Designing a nanobody against PqqD

The target is coenzyme PQQ synthesis protein D (PqqD) from an unclassified Roseburia.

Target sequence: MNTTKNYQLRQAAGEYWLIRMDQQRFVYEKPIMLNEVGAMIWQQYMQGQTEKGIAALLQQTYGIDDQEAYQDVQQFIRQLREQGII

Starting nanobody, numbered sequentially along the chain: QVQLVESGGGLVQAGGSLRLSCAASGRSFSTYDMGWFRQAPGKEREFVAAIYFVNGRTYYADSVKGRFTISRDNAKNTVYLQMNSLKPEDTAVYYCAAARRAYIGLFQEEDAKYWGQGTQVTVSS

Modelled complex:
Amino acid sequence: MNTTKNYQLRQAAGEYWLIRMDQQRFVYEKPIMLNEVGAMIWQQYMQGQTEKGIAALLQQTYGIDDQEAYQDVQQFIRQLREQGII
Amino acid sequence: QVQLVESGGGLVQAGGSLRLSCAASGRSFSTYDMGWFRQAPGKEREFVAAIYFVNGRTYYADSVKGRFTISRDNAKNTVYLQMNSLKPEDTAVYYCAAARRAYIGLFQEEDAKYWGQGTQVTVSS
């Protein structure tokens, strides 16, 4: 259902990190590492872009086959949902 | 049809070097993350090294950092593992693996879609 979690994207040490900003004092959630493409998918998705729109961007930017790019985006979003991030 | 074939394994003395190759065929793997895993007798298969598609970034298990180097040549559809300063505990079957791109976290065994058959590396004391 809806979550109160708030994640922010930060860049450090050549990687990207999703950091939970509303953490409780007794519970710390360690940052989640994303690579450059993962960070791009996150940013586009948070801006309201469709999964197909993001996949088209992956194809244009990295030369990933259209069907594979769509599957990658779907899997990425599914992983975020399974982890409760979105 | 799609195959990953490892080569370059063998018997080597401690302190020596070997270079493993993983030749891929049946499709291009230039947009896949590639990795090496190894399995010693009676032990679980463990991560050794990975090279990522997006930025070519490499990652290593702590036990091999500074001694092993993974690289890839996309024109040859081949991944390499240069193993220096070999130790008896490096003795294992080494497997090449290809996974769809890992955008979250590091390459895990469960991410692998394709596996090679393995090549034996034996390091004598």

Every structure and every effect on binding described here is computed, not measured.

1. The binder's Phe53, in CDR2, rests against the target's Tyr62 and Ile64. What happens with the mutation F53D? Prediction: affinity is lower than for the starting sequence, which remains the working design. No reliable model of the complex emerges, so the new contacts are unknown. A small, charged aspartate is probably a poor substitute for a ring beside these largely nonpolar side chains.

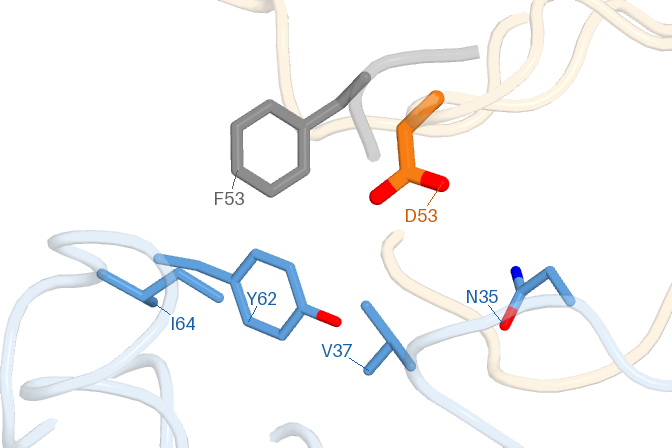
F53D near the target's Val37, Tyr62 and Ile64, with the old side chain gray, the new one orange and target residues blue. Here and below, any dashes link polar atoms that lie close in one sampled model; a bond that most other predictions lack is treated as absent in the text.

2. Arg57, also in CDR2, forms a salt bridge with the target's Glu15 and a hydrogen bond to its Gly14 backbone. How does R57Y fare? Prediction: the mutation is disfavored by the calculation and is dropped. The binder cannot be placed with confidence, but tyrosine has no positive charge to offer the glutamate, which may account for the loss.

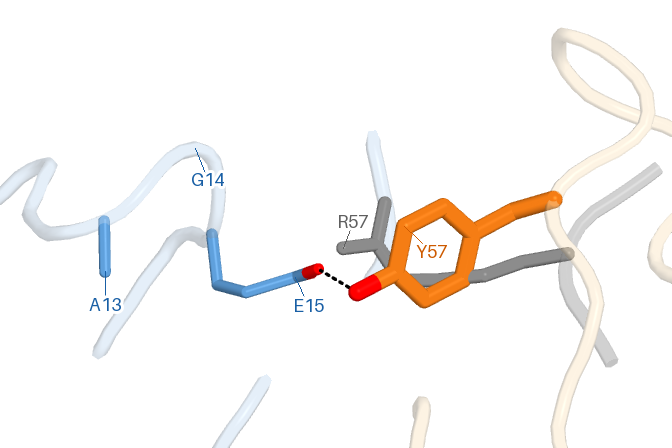
R57Y beside the target's Ala13, Gly14 and Glu15.

3. In CDR3, Leu106 lies against the target's Met33. What does L106Y do? Prediction: affinity is about the same, and the working design keeps leucine. Tyrosine touches the same methionine, suggesting that the site has room for a ring but gains little from it.

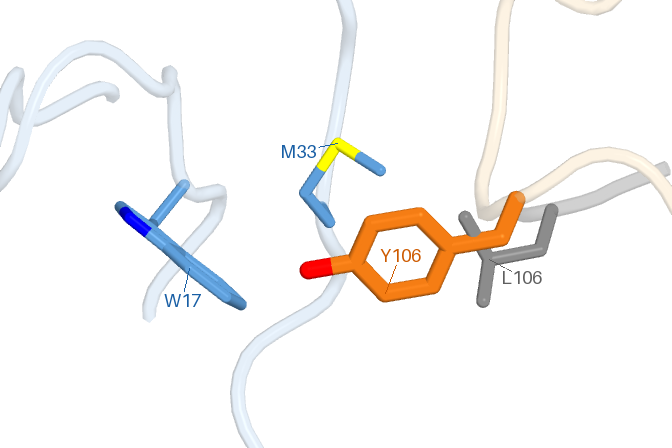
L106Y with the target's Trp17 and Met33.

4. Tyr59 in CDR2 touches and hydrogen-bonds to the target's Glu15, while Gly105 in CDR3 bonds backbone to backbone with the target's Met33. What follows from Y59R together with G105S? Prediction: this design is a poorer binder, and neither mutation is kept. Its position on the target is uncertain. Losing the tyrosine ring or the flexibility of glycine could matter, but the effects cannot be separated.

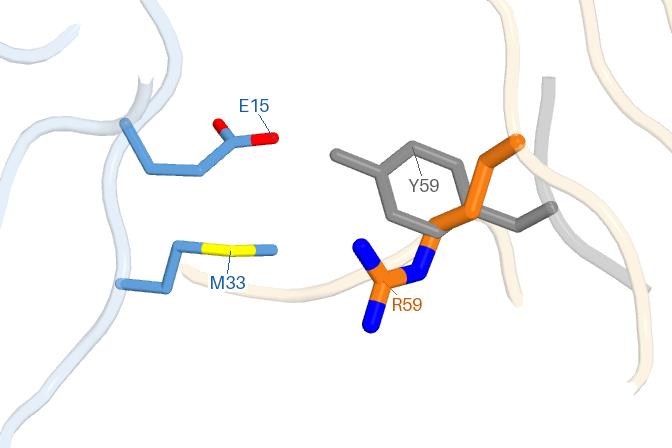
Y59R with the target's Glu15 and Met33.

5. Val54 in CDR2 touches the target's Val37, and Ile104 in CDR3 nestles among the target's Leu34, Phe76, Gln79 and Leu80. What about V54L with I104P? Prediction: a large loss, so both are discarded. There is no dependable structure to inspect. Proline may distort CDR3 and fit the mostly hydrophobic patch poorly, although the leucine could also contribute.

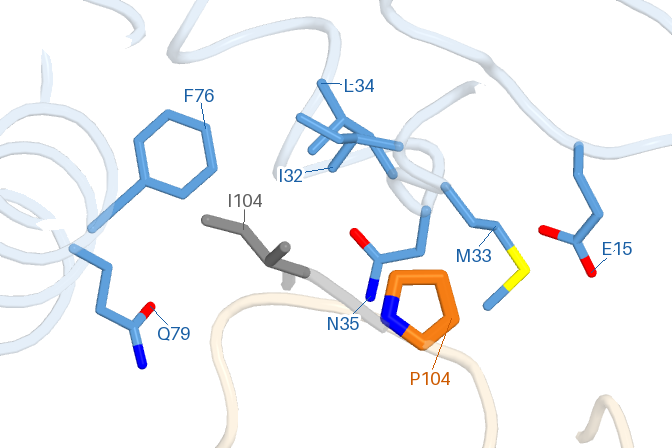
I104P laid onto the earlier design's pose, near the target's Met33, Leu34, Phe76 and Gln79.

6. In CDR3, Ala99 has no consistent target contact, while Arg101 touches the target's Ile64 and forms salt bridges with its Glu68 and Asp72. How do A99S and R101Y fare together? Prediction: affinity is much higher, and this becomes the working design. Tyr101 lies against those same target residues and hydrogen-bonds to Glu68, while its backbone bonds to the target's Asn35 and Asp72. Among other adjustments, the binder's Tyr32 gains a hydrogen bond to Glu68, and its Arg100 trades a salt bridge with Asp72 for contact with the target's Gln75. A ring with a polar tip may fit this acidic surface better than a flexible charge. Ser99 still has no steady partner, but it could shape the loop, so the credit belongs to the pair.

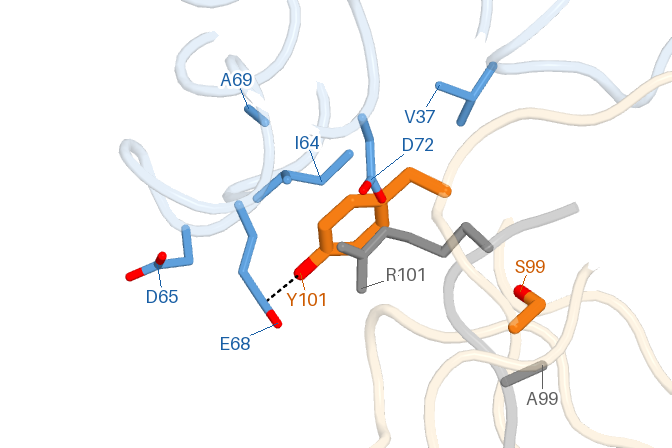
R101Y and A99S, with the target's Ile64, Glu68 and Asp72 among the residues drawn.

7. The binder's Leu106 still sits against the target's Met33. What does L106R bring? Prediction: the mutation is computed to be favorable and joins the working design. Arg106 keeps the methionine contact and adds a salt bridge with the target's Glu15. Its long hydrocarbon stem apparently does the job of leucine, while its tip supplies a charge that both leucine and tyrosine lack.

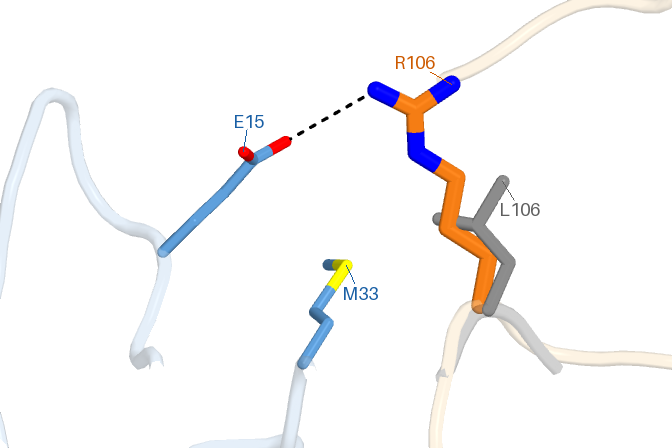
L106R with the target's Glu15 and Met33.

8. Next door in CDR3, Gly105 shares a backbone hydrogen bond with the target's Met33. What is the effect of G105R? Prediction: the design is a far poorer binder, and glycine stays. The backbone bond survives, but the arginine adds no contact. The binder's Tyr101 loses its hold on the target's Glu68, and the binder's Asn55 loses a bond to the target's Gly14, although Arg100 in CDR3 regains its salt bridge. A side chain here may strain the loop, which would also fit the paired G105S result.

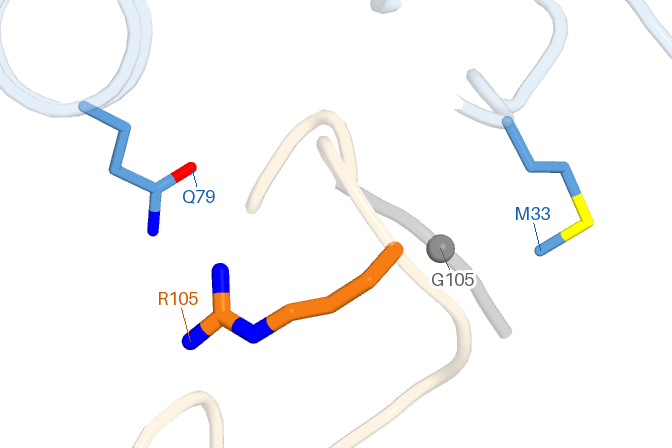
G105R with the target's Met33 and Gln79.

9. Thr31, in CDR1, touches the target's Ile64. How does the calculation treat T31W? Prediction: affinity is essentially unchanged, and threonine is retained. Tryptophan keeps that contact, leans on the target's Tyr62 and hydrogen-bonds to its backbone. Meanwhile the binder's Tyr101 loses its hydrogen bond to the target's Glu68, so the changes may cancel.

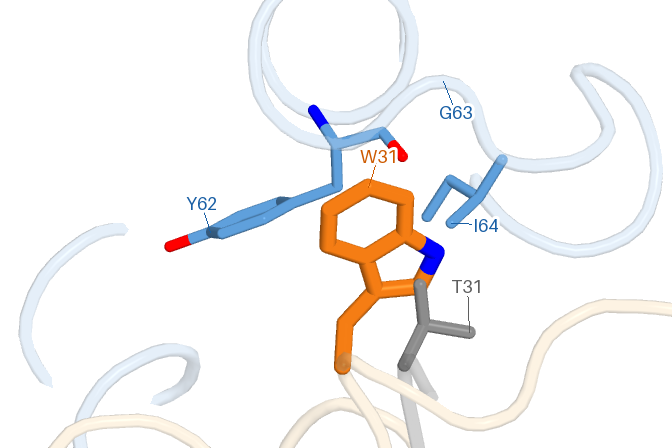
T31W beside the target's Tyr62, Gly63 and Ile64.

10. In the working design, Val54 of CDR2 now lies against the target's Glu36. What happens with V54P? Prediction: a gain, and the mutation is carried forward. Proline keeps the Glu36 contact, the binder's Phe53 now reaches that glutamate too, and its Arg57 settles against the target's Glu15. In CDR3, Tyr101 gives up its hydrogen bond to the target's Glu68, and Tyr103 its bond to the backbone of the target's Asn35. Proline restricts backbone motion, so it may hold CDR2 in a shape that suits this surface.

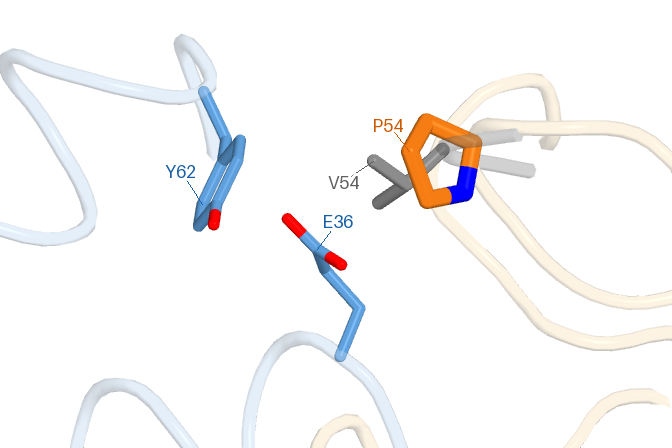
V54P with the target's Glu36 and Tyr62.

11. Tyr103 in CDR3 now rests on the target's Asn35 and hydrogen-bonds to it through its own backbone. What does Y103G do? Prediction: the mutation is strongly disfavored and is not adopted. Glycine makes a backbone bond with Asn35, but the packing is gone. The binder's Arg100 loses a hydrogen bond to the target's Gln75, and its Arg106 loses the salt bridge to the target's Glu15, which picks up a bond from the binder's Tyr59. The ring at 103 may brace CDR3, whereas glycine would loosen it.

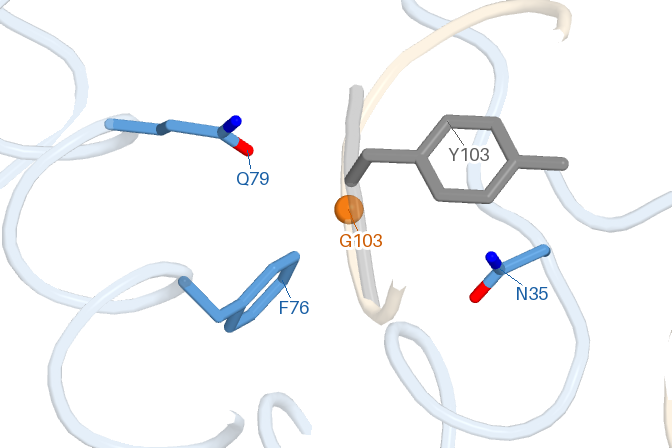
Y103G with the target's Asn35, Phe76 and Gln79.

12. The binder's Phe53 now spans the target's Glu36, Val37 and Tyr62. How does F53L compare? Prediction: affinity is lower, so phenylalanine remains. Leucine only grazes Glu36, and the return of the CDR3 hydrogen bonds lost in design 10 does not compensate. Taken with F53D, this suggests that the position needs the reach and flat face of a ring as well as nonpolar character.

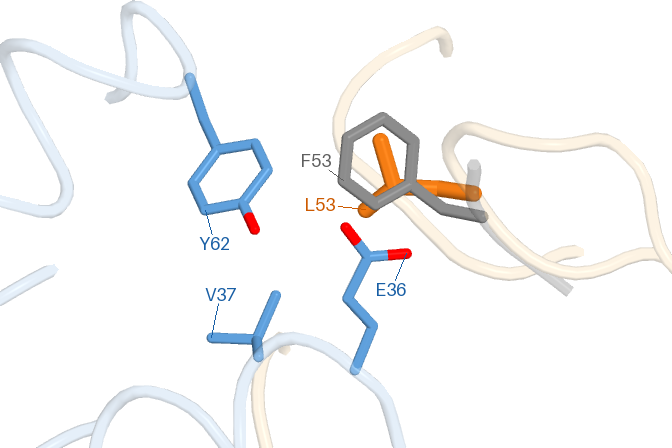
F53L with the target's Glu36, Val37 and Tyr62.

13. Asp111, late in CDR3, makes only glancing contact with the target's Gln79. What comes of D111H? Prediction: there is no appreciable change, and the working design stands. Histidine finds no lasting partner, and the binder's Arg100 loses its hydrogen bond to the target's Gln75. Position 111 seems too peripheral for this exchange to matter.

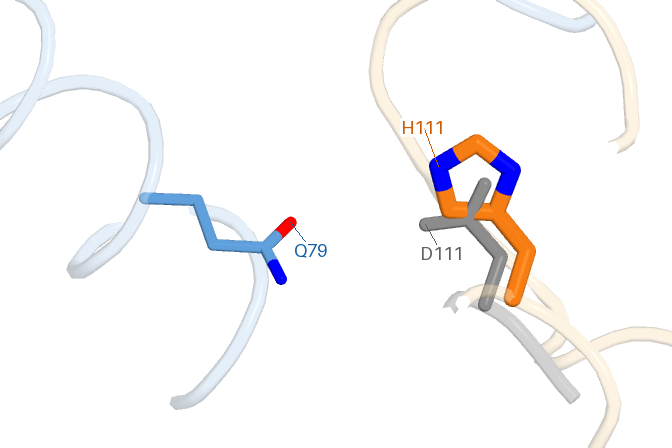
D111H near the target's Gln79.

14. In CDR1, Arg27 forms a salt bridge with the target's Glu68, and Tyr32 hydrogen-bonds to the same residue. What is the result of R27D with Y32F? Prediction: the pair is roughly neutral and is not kept. Neither new residue holds on to the target, and the binder's Thr31 leaves the target's Ile64. These polar contacts may be worth little because water competes for the same groups.

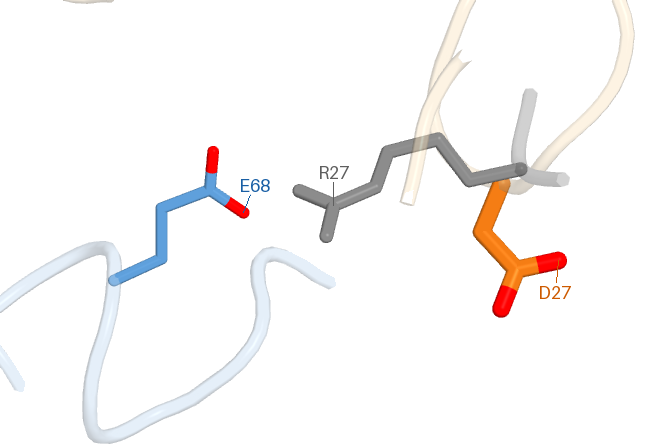
R27D with the target's Glu68.

15. Asn55 in CDR2 bonds to the backbone of the target's Gly14, and Ile104 in CDR3 now sits among the target's Phe76, Gln79, Leu80 and Gln83. What about N55S with I104Q? Prediction: the pair is computed to be highly unfavorable and is set aside. The binder shifts on the target, Ser55 has no regular contact, and Gln104 merely brushes the target's Ile32 and Met33. A polar amide probably suits the hydrophobic patch poorly. Both designs that replace Ile104 show large predicted losses, though each carries another mutation.

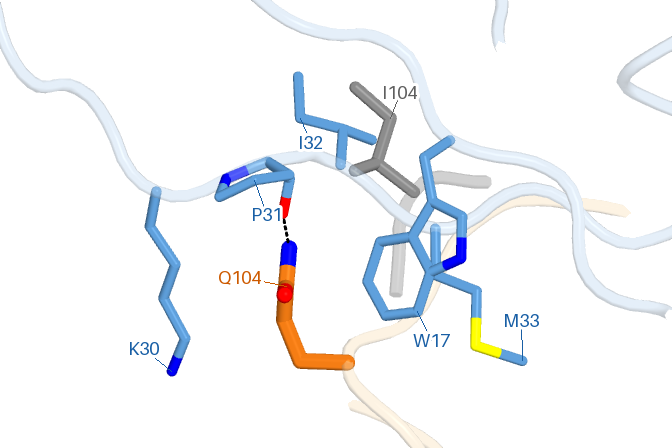
I104Q, with the old binder laid onto the new pose, near the target's Trp17, Ile32 and Met33.

16. The binder's Phe53 covers the target's Glu36, Val37 and Tyr62, while the binder's Tyr101 lies along the target's Ile64, Glu68 and Asp72. How do F53Y and Y101R fare together? Prediction: this is a poorer binder, and neither mutation is retained. Tyr53 loses the Val37 contact, and Arg101 keeps only a backbone bond to the target's Asn35. CDR1 also lets go of Glu68 and Ile64. The arginine does not recover its original salt bridges, which fits a preference for tyrosine at 101, but the added hydroxyl at 53 may share the blame.

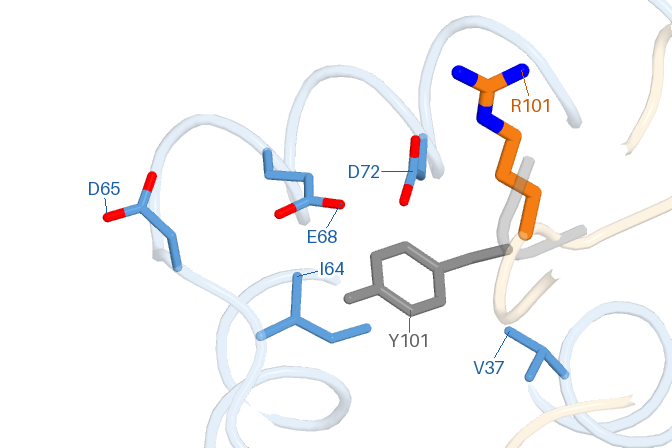
Y101R near the target's Val37, Ile64, Glu68 and Asp72.

17. Lys113 in CDR3 touches the target's Glu68 and forms salt bridges with it and with the target's Asp72. What does K113Y change? Prediction: affinity stays about level, and lysine is kept. Tyr113 and the backbone of the binder's Ala102 hydrogen-bond to Asp72, and the binder's Tyr101 regains its bond to Glu68. The binder's Thr31, Tyr32 and Phe53 lose contacts, so gains and losses plausibly balance.

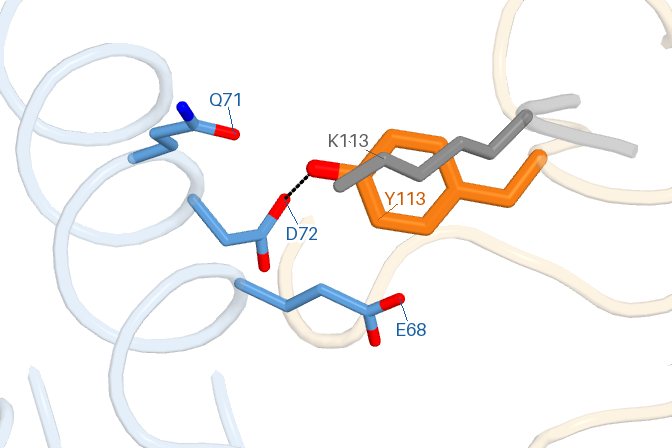
K113Y with the target's Glu68, Gln71 and Asp72.

The best design overall is design 10, which carries V54P, A99S, R101Y and L106R. Its predicted affinity is far higher than that of the starting nanobody, and its interface is modelled with confidence.

Final sequence: QVQLVESGGGLVQAGGSLRLSCAASGRSFSTYDMGWFRQAPGKEREFVAAIYFPNGRTYYADSVKGRFTISRDNAKNTVYLQMNSLKPEDTAVYYCAASRYAYIGRFQEEDAKYWGQGTQVTVSS

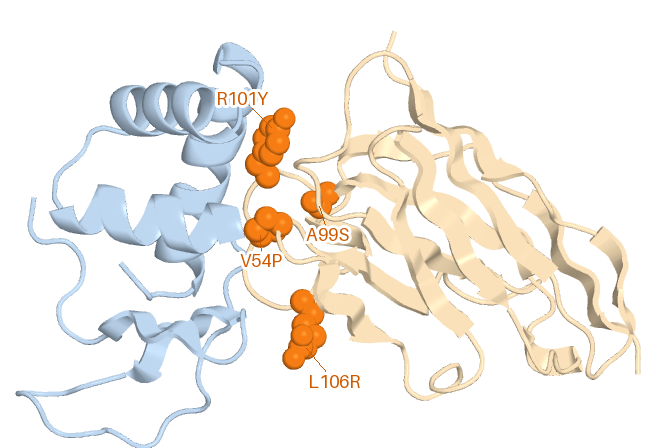
The final complex, with the target pale blue, the binder pale orange and the side chains changed by V54P, A99S, R101Y and L106R as orange spheres.

What, then, does this target want from a binder? The predictions favor an interface carried by CDR3 and supported by CDR2. In CDR3 they favor Tyr101, introduced together with Ser99, against the target's Ile64, Glu68 and Asp72. They prefer tyrosine to glycine at 103 and glycine at 105, and they favor arginine at 106, where it reaches both Met33 and Glu15 of the target. A hydrophobic isoleucine at 104 appears to suit the target's Phe76 and Leu80, though that evidence comes only from paired mutations.

In CDR2, the predictions favor phenylalanine at 53 against the target's Val37 and Tyr62, proline at 54 beside the target's Glu36, and a positive arginine at 57 facing the target's Glu15.

The changes to avoid, according to the calculation, are smaller side chains at 53, trading the charge at 57 for tyrosine, stripping the ring from 103, adding bulk at 105 and probably placing proline or a polar residue at 104. The mutations tried at binder positions 27, 31, 32, 111 and 113 leave predicted affinity about where it is, even when they remove salt bridges. Along the target's acidic helix, the predictions seem to reward close fit more than opposite charge alone.